Scientist: The target is a PH domain-containing protein from Pteriomorphia, possibly just one domain of it: MAASLFTKEGDGMIVKAGWIFRQKAFFRKWKKSWIVVCSGGPVRVFKNKNASRPQKSYDLKMDCIVIKTGRQCQYLLPPNGIDSSALIEIVLTGDRAIKLCANDSETARMWTSALMKAQSGKDLPTPRWERRNLNKEEVLNLEYRSCWYACCRNNQVDDF

The starting design is a 73-residue minibinder: PPFSALHEAILRGEVNPDLYDKYMAFIREKARQGKSTPDDIVEASREFAVQRGYDDDEIEEMLKTIREILAIN

Here is the predicted structure of the unmutated complex.
Amino acid sequence: MAASLFTKEGDGMIVKAGWIFRQKAFFRKWKKSWIVVCSGGPVRVFKNKNASRPQKSYDLKMDCIVIKTGRQCQYLLPPNGIDSSALIEIVLTGDRAIKLCANDSETARMWTSALMKAQSGKDLPTPRWERRNLNKEEVLNLEYRSCWYACCRNNQVDDF
Amino acid sequence: PPFSALHEAILRGEVNPDLYDKYMAFIREKARQGKSTPDDIVEASREFAVQRGYDDDEIEEMLKTIREILAIN
């Protein structure tokens, strides 16, 4: 829960969170990481969903060149027992990449959709307002929208 | 010999190919400086990882695997 609650101003909303295979940087080993994707661009990697701080943070809005999927991920081999259609490779500036593999192609498509939202980098502005300038109806709508965003986040959180 | 074990790991495709030439060039330069024992290779690998901005947990895992490849603790 701590990892799924780690957000900063300007991140937008969490559009996907869950366990996914991530290939290590030096060795081609696959290990599951808890990854949180935010609509404003951030992709954060945690050791587990209870970690208070990310191991690594990326900004797909600023640094993502292309998101490759399936057969586009040339020279990547998935973990044993998983089809290559579940591969995702995020090519970043500076000769960097994030190499991922979902459990199946359907889950990979959900991750890809979320990653494309982060690449577009649309974040929700943090409201900067004084309550004295809003009527009761406006305050209620703001509170309902905040509740709606929390419900949408929870519906997209993947828990293994 | 330690270089032989690293070479075998590369031949098995265990090291990411994006890094192969850069890492081996780094290790060969350390060897040219007289730093070629298994412990020297581990320390050079640490330096390589630090220069590339790996986090501490990833460095620890990487070095554990390299020590296993080199048959040292």
């Amino acid at each position: 829960m701590a990892a799924s609650l780690f957000t900063k101003e300007g991140d937008g909303m969490i559009v996907k969170a869950g366990w996914i295979f991530r290939q290590k940087a030096f060795f081609r080993k696959w290990k599951k990481s808890w990854i949180v994707v935010c609509s404003g661009g951030p992709v954060r990697v945690f050791k587990n969903k209870n970690a208070s701080r990310p191991q690594k943070s990326y900004d797909l809005k600023m640094d993502c060149i292309v998101i490759k999927t399936g057969r586009q991920c040339q020279y990547l081999l998935p973990p044993n027992g998983i089809d290559s259609s579940a591969l995702i490779e995020i090519v970043l500036t500076g000769d960097r990449a994030i190499k991922l593999c979902a459990n199946d192609s359907e889950t990979a498509r959900m991750w890809t959709s979320a990653l494309m939202k982060a690449q577009s980098g649309k974040d929700l502005p943090t409201p900067r307002w004084e309550r004295r300038n809003l009527n009761k109806e406006e305050v209620l709508n703001l509170e309902y929208r905040s509740c709606w965003y929390a419900c949408c986040r929870n519906n997209q959180v993947d828990d293994f | 010999p330690p270089f032989s074990a690293l070479h075998e790991a590369i031949l098995r495709g265990e090291v990411n190919p994006d890094l192969y030439d850069k890492y081996m060039a780094f290790i060969r330069e350390k060897a040219r400086q007289g730093k070629s024992t298994p412990d020297d290779i581990v320390e050079a690998s640490r330096e390589f990882a630090v220069q590339r901005g790996y986090d501490d947990d990833e460095i620890e895992e990487m070095l554990k695997t390299i020590r296993e490849i080199l048959a040292i603790n």

Where do the two meet?

Colleague: Mainly at the target loop from K24 to R28. Its F26 and F27 lie against hydrophobic binder side chains, while binder N16 hydrogen bonds to its backbone. Nearby target strands present R22, Q23, K31, Q55, K56 and K99, so the site combines an aromatic pair with largely basic surroundings. All structures and binding changes here come from a computational model, not from measurement.

Scientist: With the starting design as our reference, what does L19Y do?

Colleague: It gives a poorer predicted binder. L19, in the binder's second helix, rests against target F26. Tyrosine keeps that contact and reaches target A25, but binder N16 loses a hydrogen bond to the F26 backbone, and binder E58 loses its packing against A25. The larger ring may displace its neighbors.

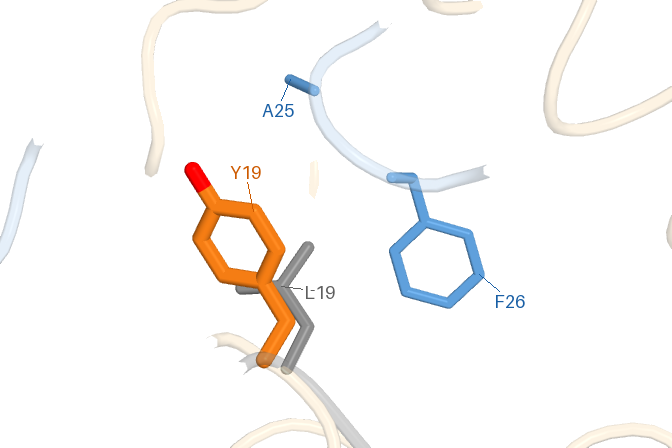
L19Y beside target A25 and F26, with the old side chain gray, the new one orange and target residues blue. Only one of the repeated predictions is pictured each time, with dashes for its possible hydrogen bonds; a bond that most other predictions lack is treated as absent in the text.

Scientist: What about E14R+V15S?

Colleague: The predicted effect is positive, and this mutant becomes the reference. At the end of the first helix, R14 keeps the backbone pairing with target R28 and adds packing against target F27. In the adjoining loop, S15 gives up F27 but gains a backbone hydrogen bond to R28. Binder L11 also reaches F27, while T65 loses its bond to target K29. Neither mutation can be credited alone.

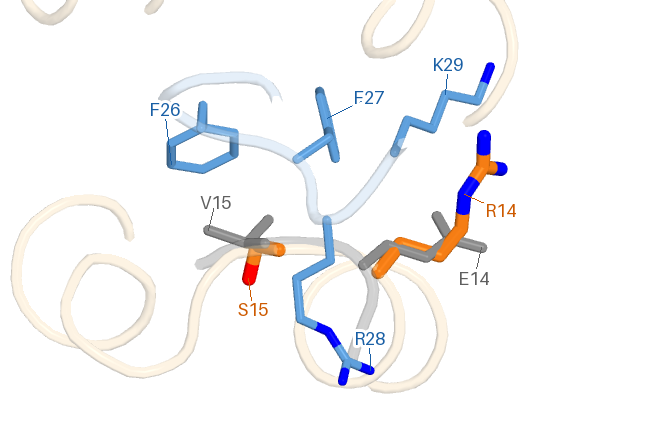
E14R+V15S with target F26, F27, R28 and K29.

Scientist: How does P17S+Y54F compare with that?

Colleague: It is strongly disfavored by the calculation, which cannot place the binder reliably. In the reference, binder P17 only grazes target R28, and loop residue Y54 lies against target A25 and F26. Proline's rigidity or tyrosine's hydroxyl might support the binder's shape, but that is conjecture.

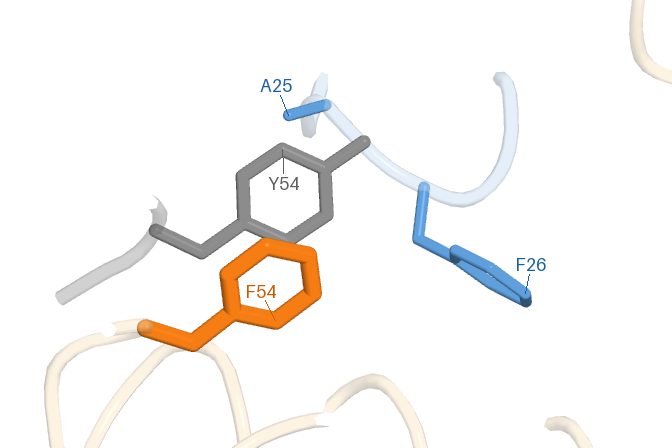
Y54F with target A25 and F26.

Scientist: And S15V+N16Q?

Colleague: The modelled interaction gets stronger, so both mutations carry forward. The restored valine touches both target phenylalanines and retains the backbone bond to R28. Glutamine, one methylene longer than asparagine, still bonds to the target loop's backbone and also reaches target Q23 and K99. Binder R12 gains a backbone bond to R28 too. The added polar reach plausibly helps, though this pair does not isolate it.

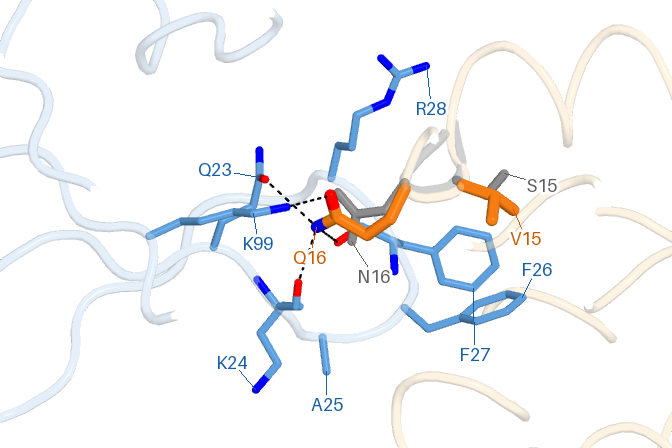
S15V+N16Q with target Q23 through R28 and K99.

Scientist: What happens with D57I, in the fourth helix?

Colleague: It is a better predicted binder and the new reference. Aspartate's hydrogen bond to target Q55 gives way to isoleucine packing against the same residue. Binder D55 takes over hydrogen bonding to Q55, and binder E58 gains a salt bridge with target R22. The benefit may come from adding a nonpolar contact while neighbors satisfy the polar groups.

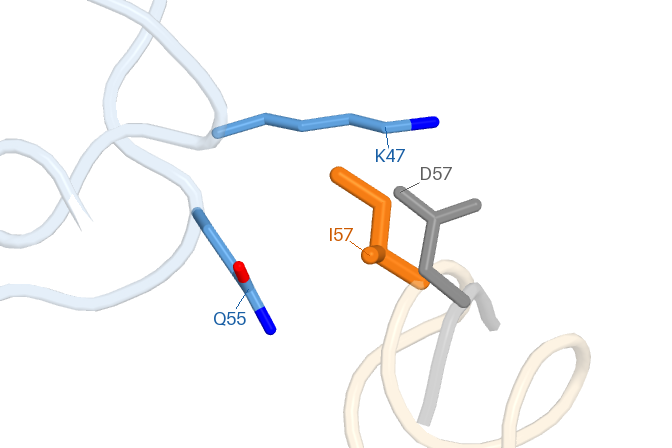
D57I with target K47 and Q55.

Scientist: In the same helix, what does M62W do?

Colleague: Its predicted effect is strongly negative. Methionine touches target F26, and tryptophan touches both F26 and F27. However, binder E58 loses its bonds to target K24 and the A25 backbone, gaining a salt bridge to K56, and binder D55 loses its bond to target Q55. The bulky indole seems to gain contact at the expense of the polar network.

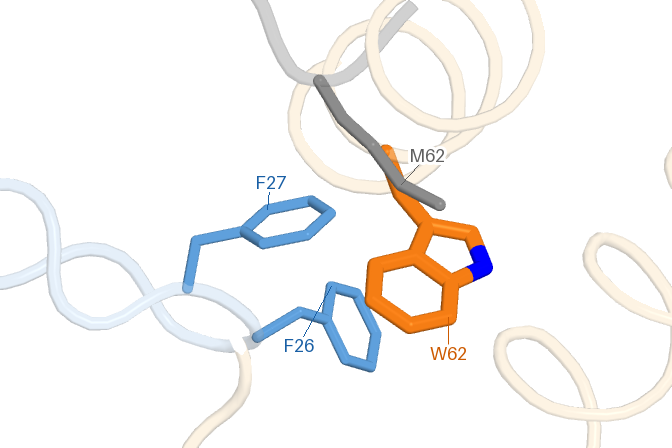
M62W with target F26 and F27.

Scientist: How does Q16F+L19F fare?

Colleague: It is a far poorer predicted binder, with no dependable bound arrangement. Phenylalanine cannot reproduce the side-chain hydrogen bonds from binder Q16 to target Q23 and K99, and a ring at position 19 may crowd target F26. Either could contribute.

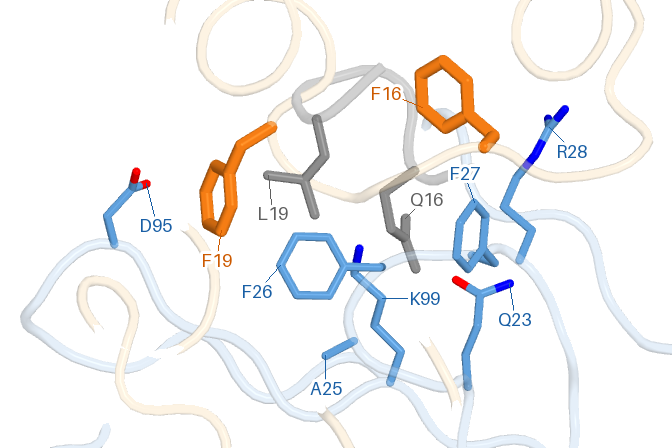
Q16F+L19F with target residues including Q23, F26, F27 and K99.

Scientist: And M62F+T65M?

Colleague: The modelled interaction gets much weaker. Binder position 62 still meets target F26, and 65 still meets F27, but the first helix loses ground: L11 and R14 leave F27, and G13 loses its backbone bond to target R28. Binder D18 also comes near the like-charged target E89. The larger side chains probably change how the binder sits.

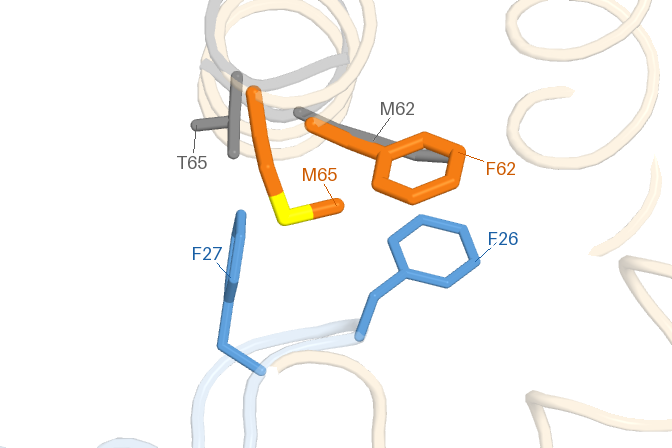
M62F+T65M with target F26 and F27, the old binder overlaid on the new pose.

Scientist: What is the result for D55S+E61L?

Colleague: The calculation heavily disfavors it. Binder E61 forms salt bridges with target K24 and K31, whereas leucine only brushes K24 and Q55. S55 bonds to the backbone of target Q55 but lacks aspartate's packing. Binder E58 also loses both its salt bridges, and L11 leaves target F27. Removing acids opposite a basic patch is a likely cause.

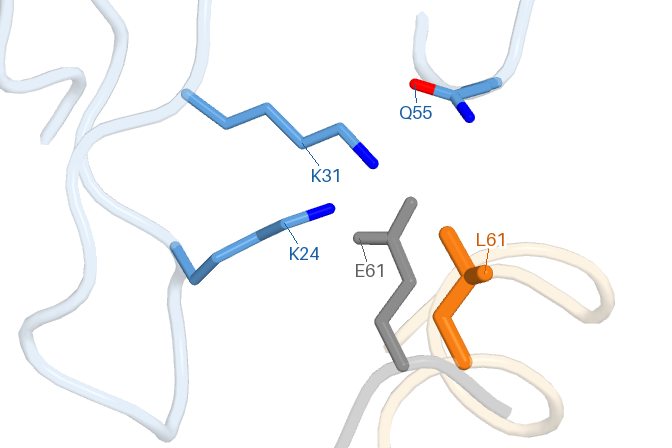
E61L with target K24, K31 and Q55.

Scientist: What about R14S?

Colleague: Predicted binding is essentially unchanged, and the reference keeps R14. Serine preserves both the contact with target F27 and the backbone pairing with R28, suggesting that this position needs neither arginine's length nor its charge.

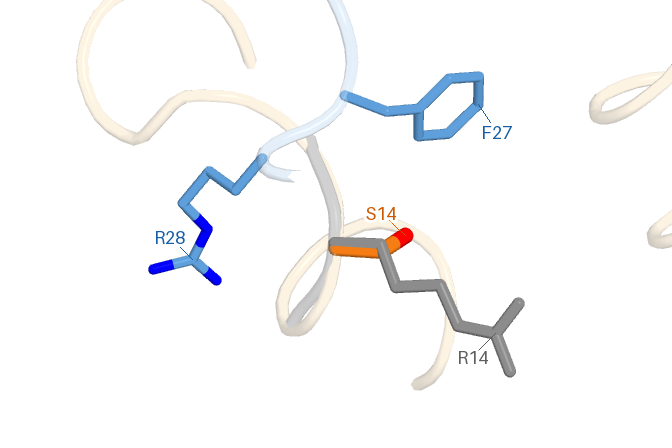
R14S with target F27 and R28.

Scientist: How does Q16I+M62V come out?

Colleague: The predicted effect is large and negative, and the binder's placement becomes uncertain. Isoleucine lacks the amide that Q16 offers to target Q23 and K99, while valine may be too short to reach target F26 as M62 does. Their shares cannot be separated.

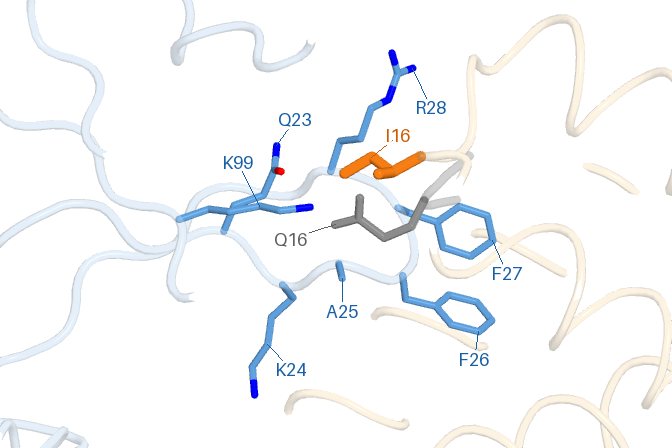
Q16I with target Q23 through R28 and K99.

Scientist: And Q16N, returning to the starting residue?

Colleague: The modelled interaction gets weaker. Asparagine bonds along the target backbone from K24 to F27 but no longer to Q23 or K99. Binder L11 also leaves F27, although G53 gains a backbone bond to target K56. This single mutation isolates a preference for glutamine, probably because it spans both the target's loop and its neighboring strands.

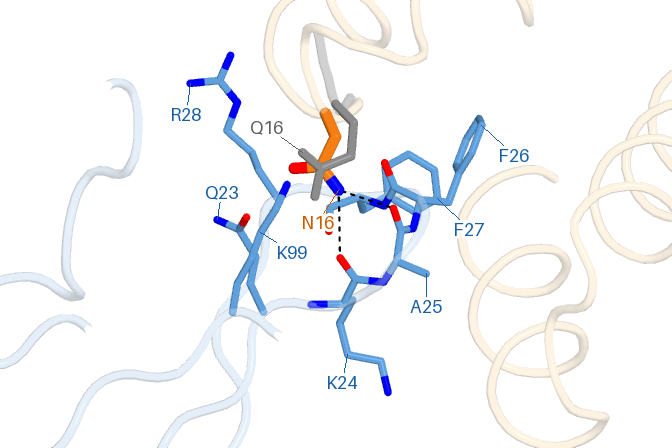
Q16N with target Q23, the K24 to R28 loop and K99.

Scientist: What does V15F+L19Y give?

Colleague: A much poorer predicted binder, without a trustworthy pose. In the reference, V15 fits against target F26 and F27, and L19 against F26. Two more rings may overfill that space. L19Y is already disfavored in the starting design, so V15F cannot be blamed alone.

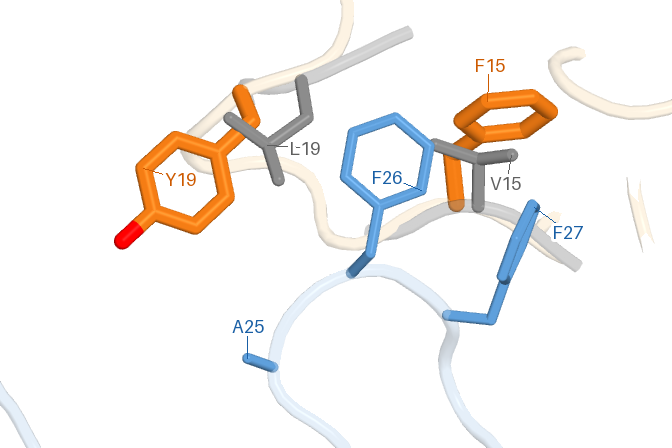
V15F+L19Y with target A25, F26 and F27.

Scientist: How about R12Q+V15E?

Colleague: It is sharply disfavored by the calculation, and no reliable complex emerges. Binder R12 bonds to target R28 through its backbone, which glutamine could also do. I therefore suspect V15E, which would put a charge against target F26 and F27, but the pair does not prove it.

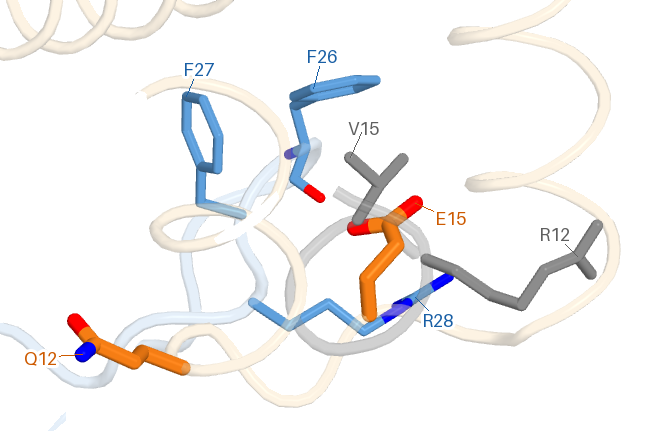
R12Q+V15E with target F26, F27 and R28.

Scientist: And L11A+L19P?

Colleague: The modelled interaction gets far weaker, leaving the docking unresolved. These binder leucines touch target F27 and F26, respectively. Alanine shortens one, while proline removes a backbone hydrogen bond donor and could distort the second helix.

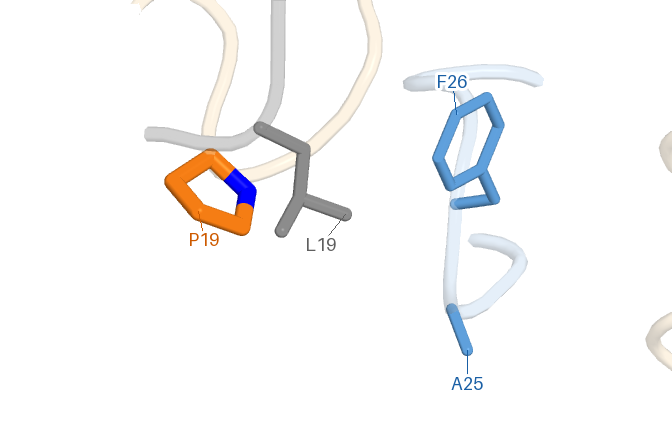
L19P with target A25 and F26.

Scientist: What happens with G13E+Y23F?

Colleague: The predicted effect is about neutral, so the reference stays. Binder E13 makes the same backbone bond to target R28 as glycine, and F23 meets target F26 as tyrosine does. The hydroxyl appears dispensable when the ring remains.

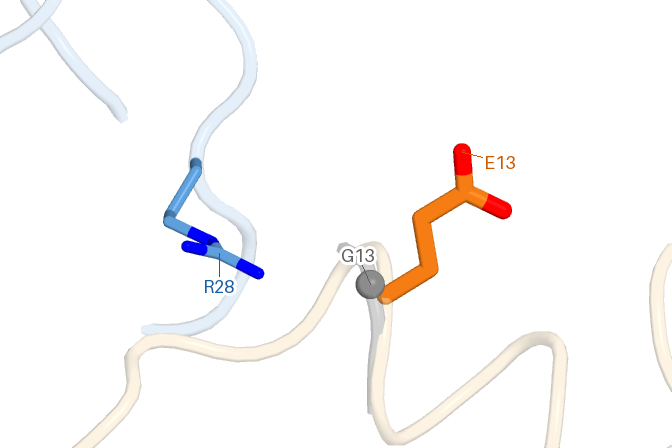
G13E with target R28.

Scientist: What about L11F+Y23L?

Colleague: That is a far poorer predicted binder. F11 still touches target F27, and L23 still touches F26, so the local contacts explain little. Farther away, binder E58 trades its salt bridges with target R22 and K24 for one with K56, and binder D55 loses its bond to target Q55. Reshaping the hydrophobic surface may shift the whole interface.

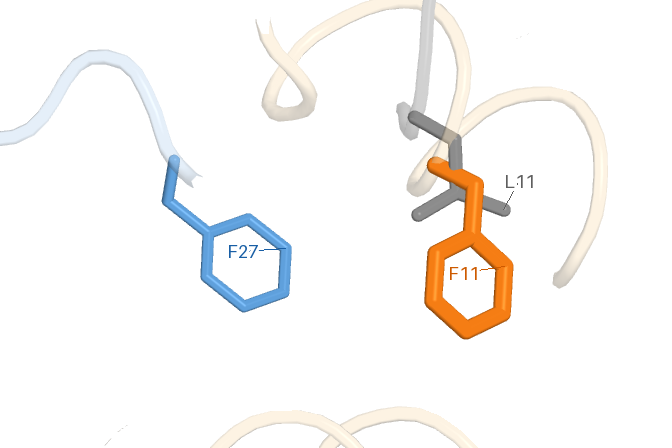
L11F with target F27.

Scientist: How does E58W fare?

Colleague: Its predicted effect is strongly negative. Binder E58 pairs with target R22 and K24 and hydrogen bonds to the A25 backbone. Tryptophan keeps only the packing against K24 and A25. Binder L11 also loses target F27, and D55 its bond to target Q55. Packing apparently cannot replace the carboxylate here.

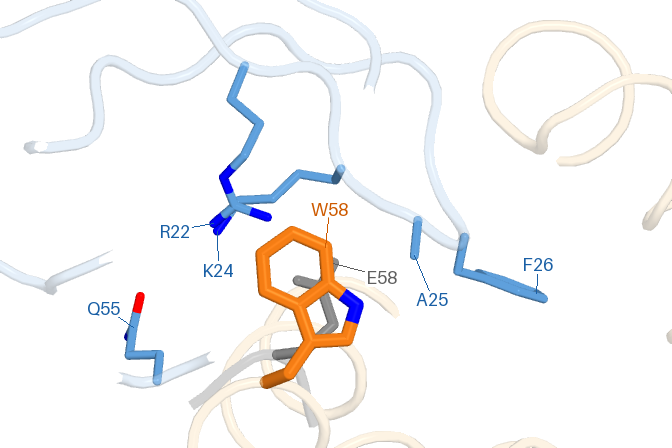
E58W with target R22, K24, A25, F26 and Q55.

Scientist: And Q16P?

Colleague: It is disfavored by the calculation. Proline has neither a side-chain amide nor a backbone NH, and all of Q16's hydrogen bonds to the target disappear, leaving only packing against R28. Binder P17 loses R28, while G53 gains a backbone bond to target K56. The contacts do not explain why the penalty is not larger.

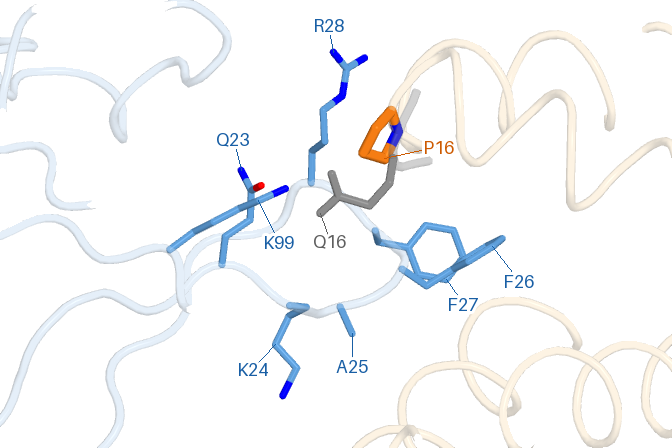
Q16P with target Q23 through R28 and K99.

Scientist: Which design is best overall?

Colleague: The one carrying E14R+N16Q+D57I, with position 15 back at valine. It is a far better predicted binder than the start, with a confidently modelled interface: PPFSALHEAILRGRVQPDLYDKYMAFIREKARQGKSTPDDIVEASREFAVQRGYDDIEIEEMLKTIREILAIN

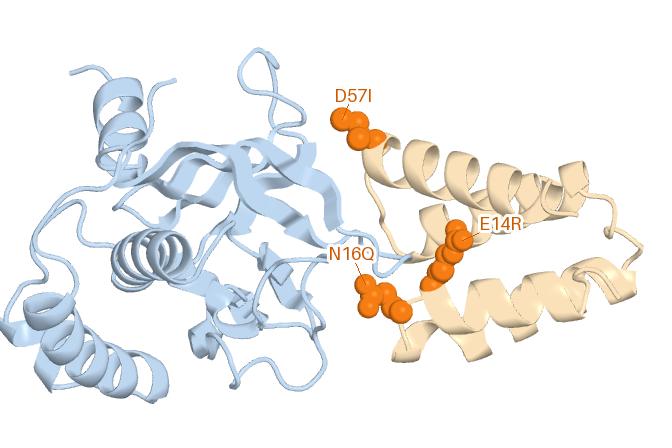
The final complex, with the target pale blue, the binder pale orange and side chains that differ from the start as orange spheres.

Scientist: So what does this target want from a binder?

Colleague: The predictions favor a closely fitted hydrophobic surface around target F26 and F27. Binder L19, Y23, F48, Y54 and M62 meet F26; L11, T65, I66 and I69 meet F27; and V15 touches both. Position 23 appears to accept phenylalanine as well as tyrosine. Binder positions 12 to 15 hold target R28 through their backbone, with side-chain latitude at 13 and 14.

Around that core, the calculation favors glutamine at binder position 16 to link the target loop with Q23 and K99, isoleucine at 57 alongside D55 against target Q55, and glutamates at 58 and 61 facing target R22, K24 and K31. It argues against replacing Q16, removing those acids, or adding bulky rings at 19 and 62. On the less certain evidence of paired mutations, it also discourages a charge or ring at 15 and proline at 19.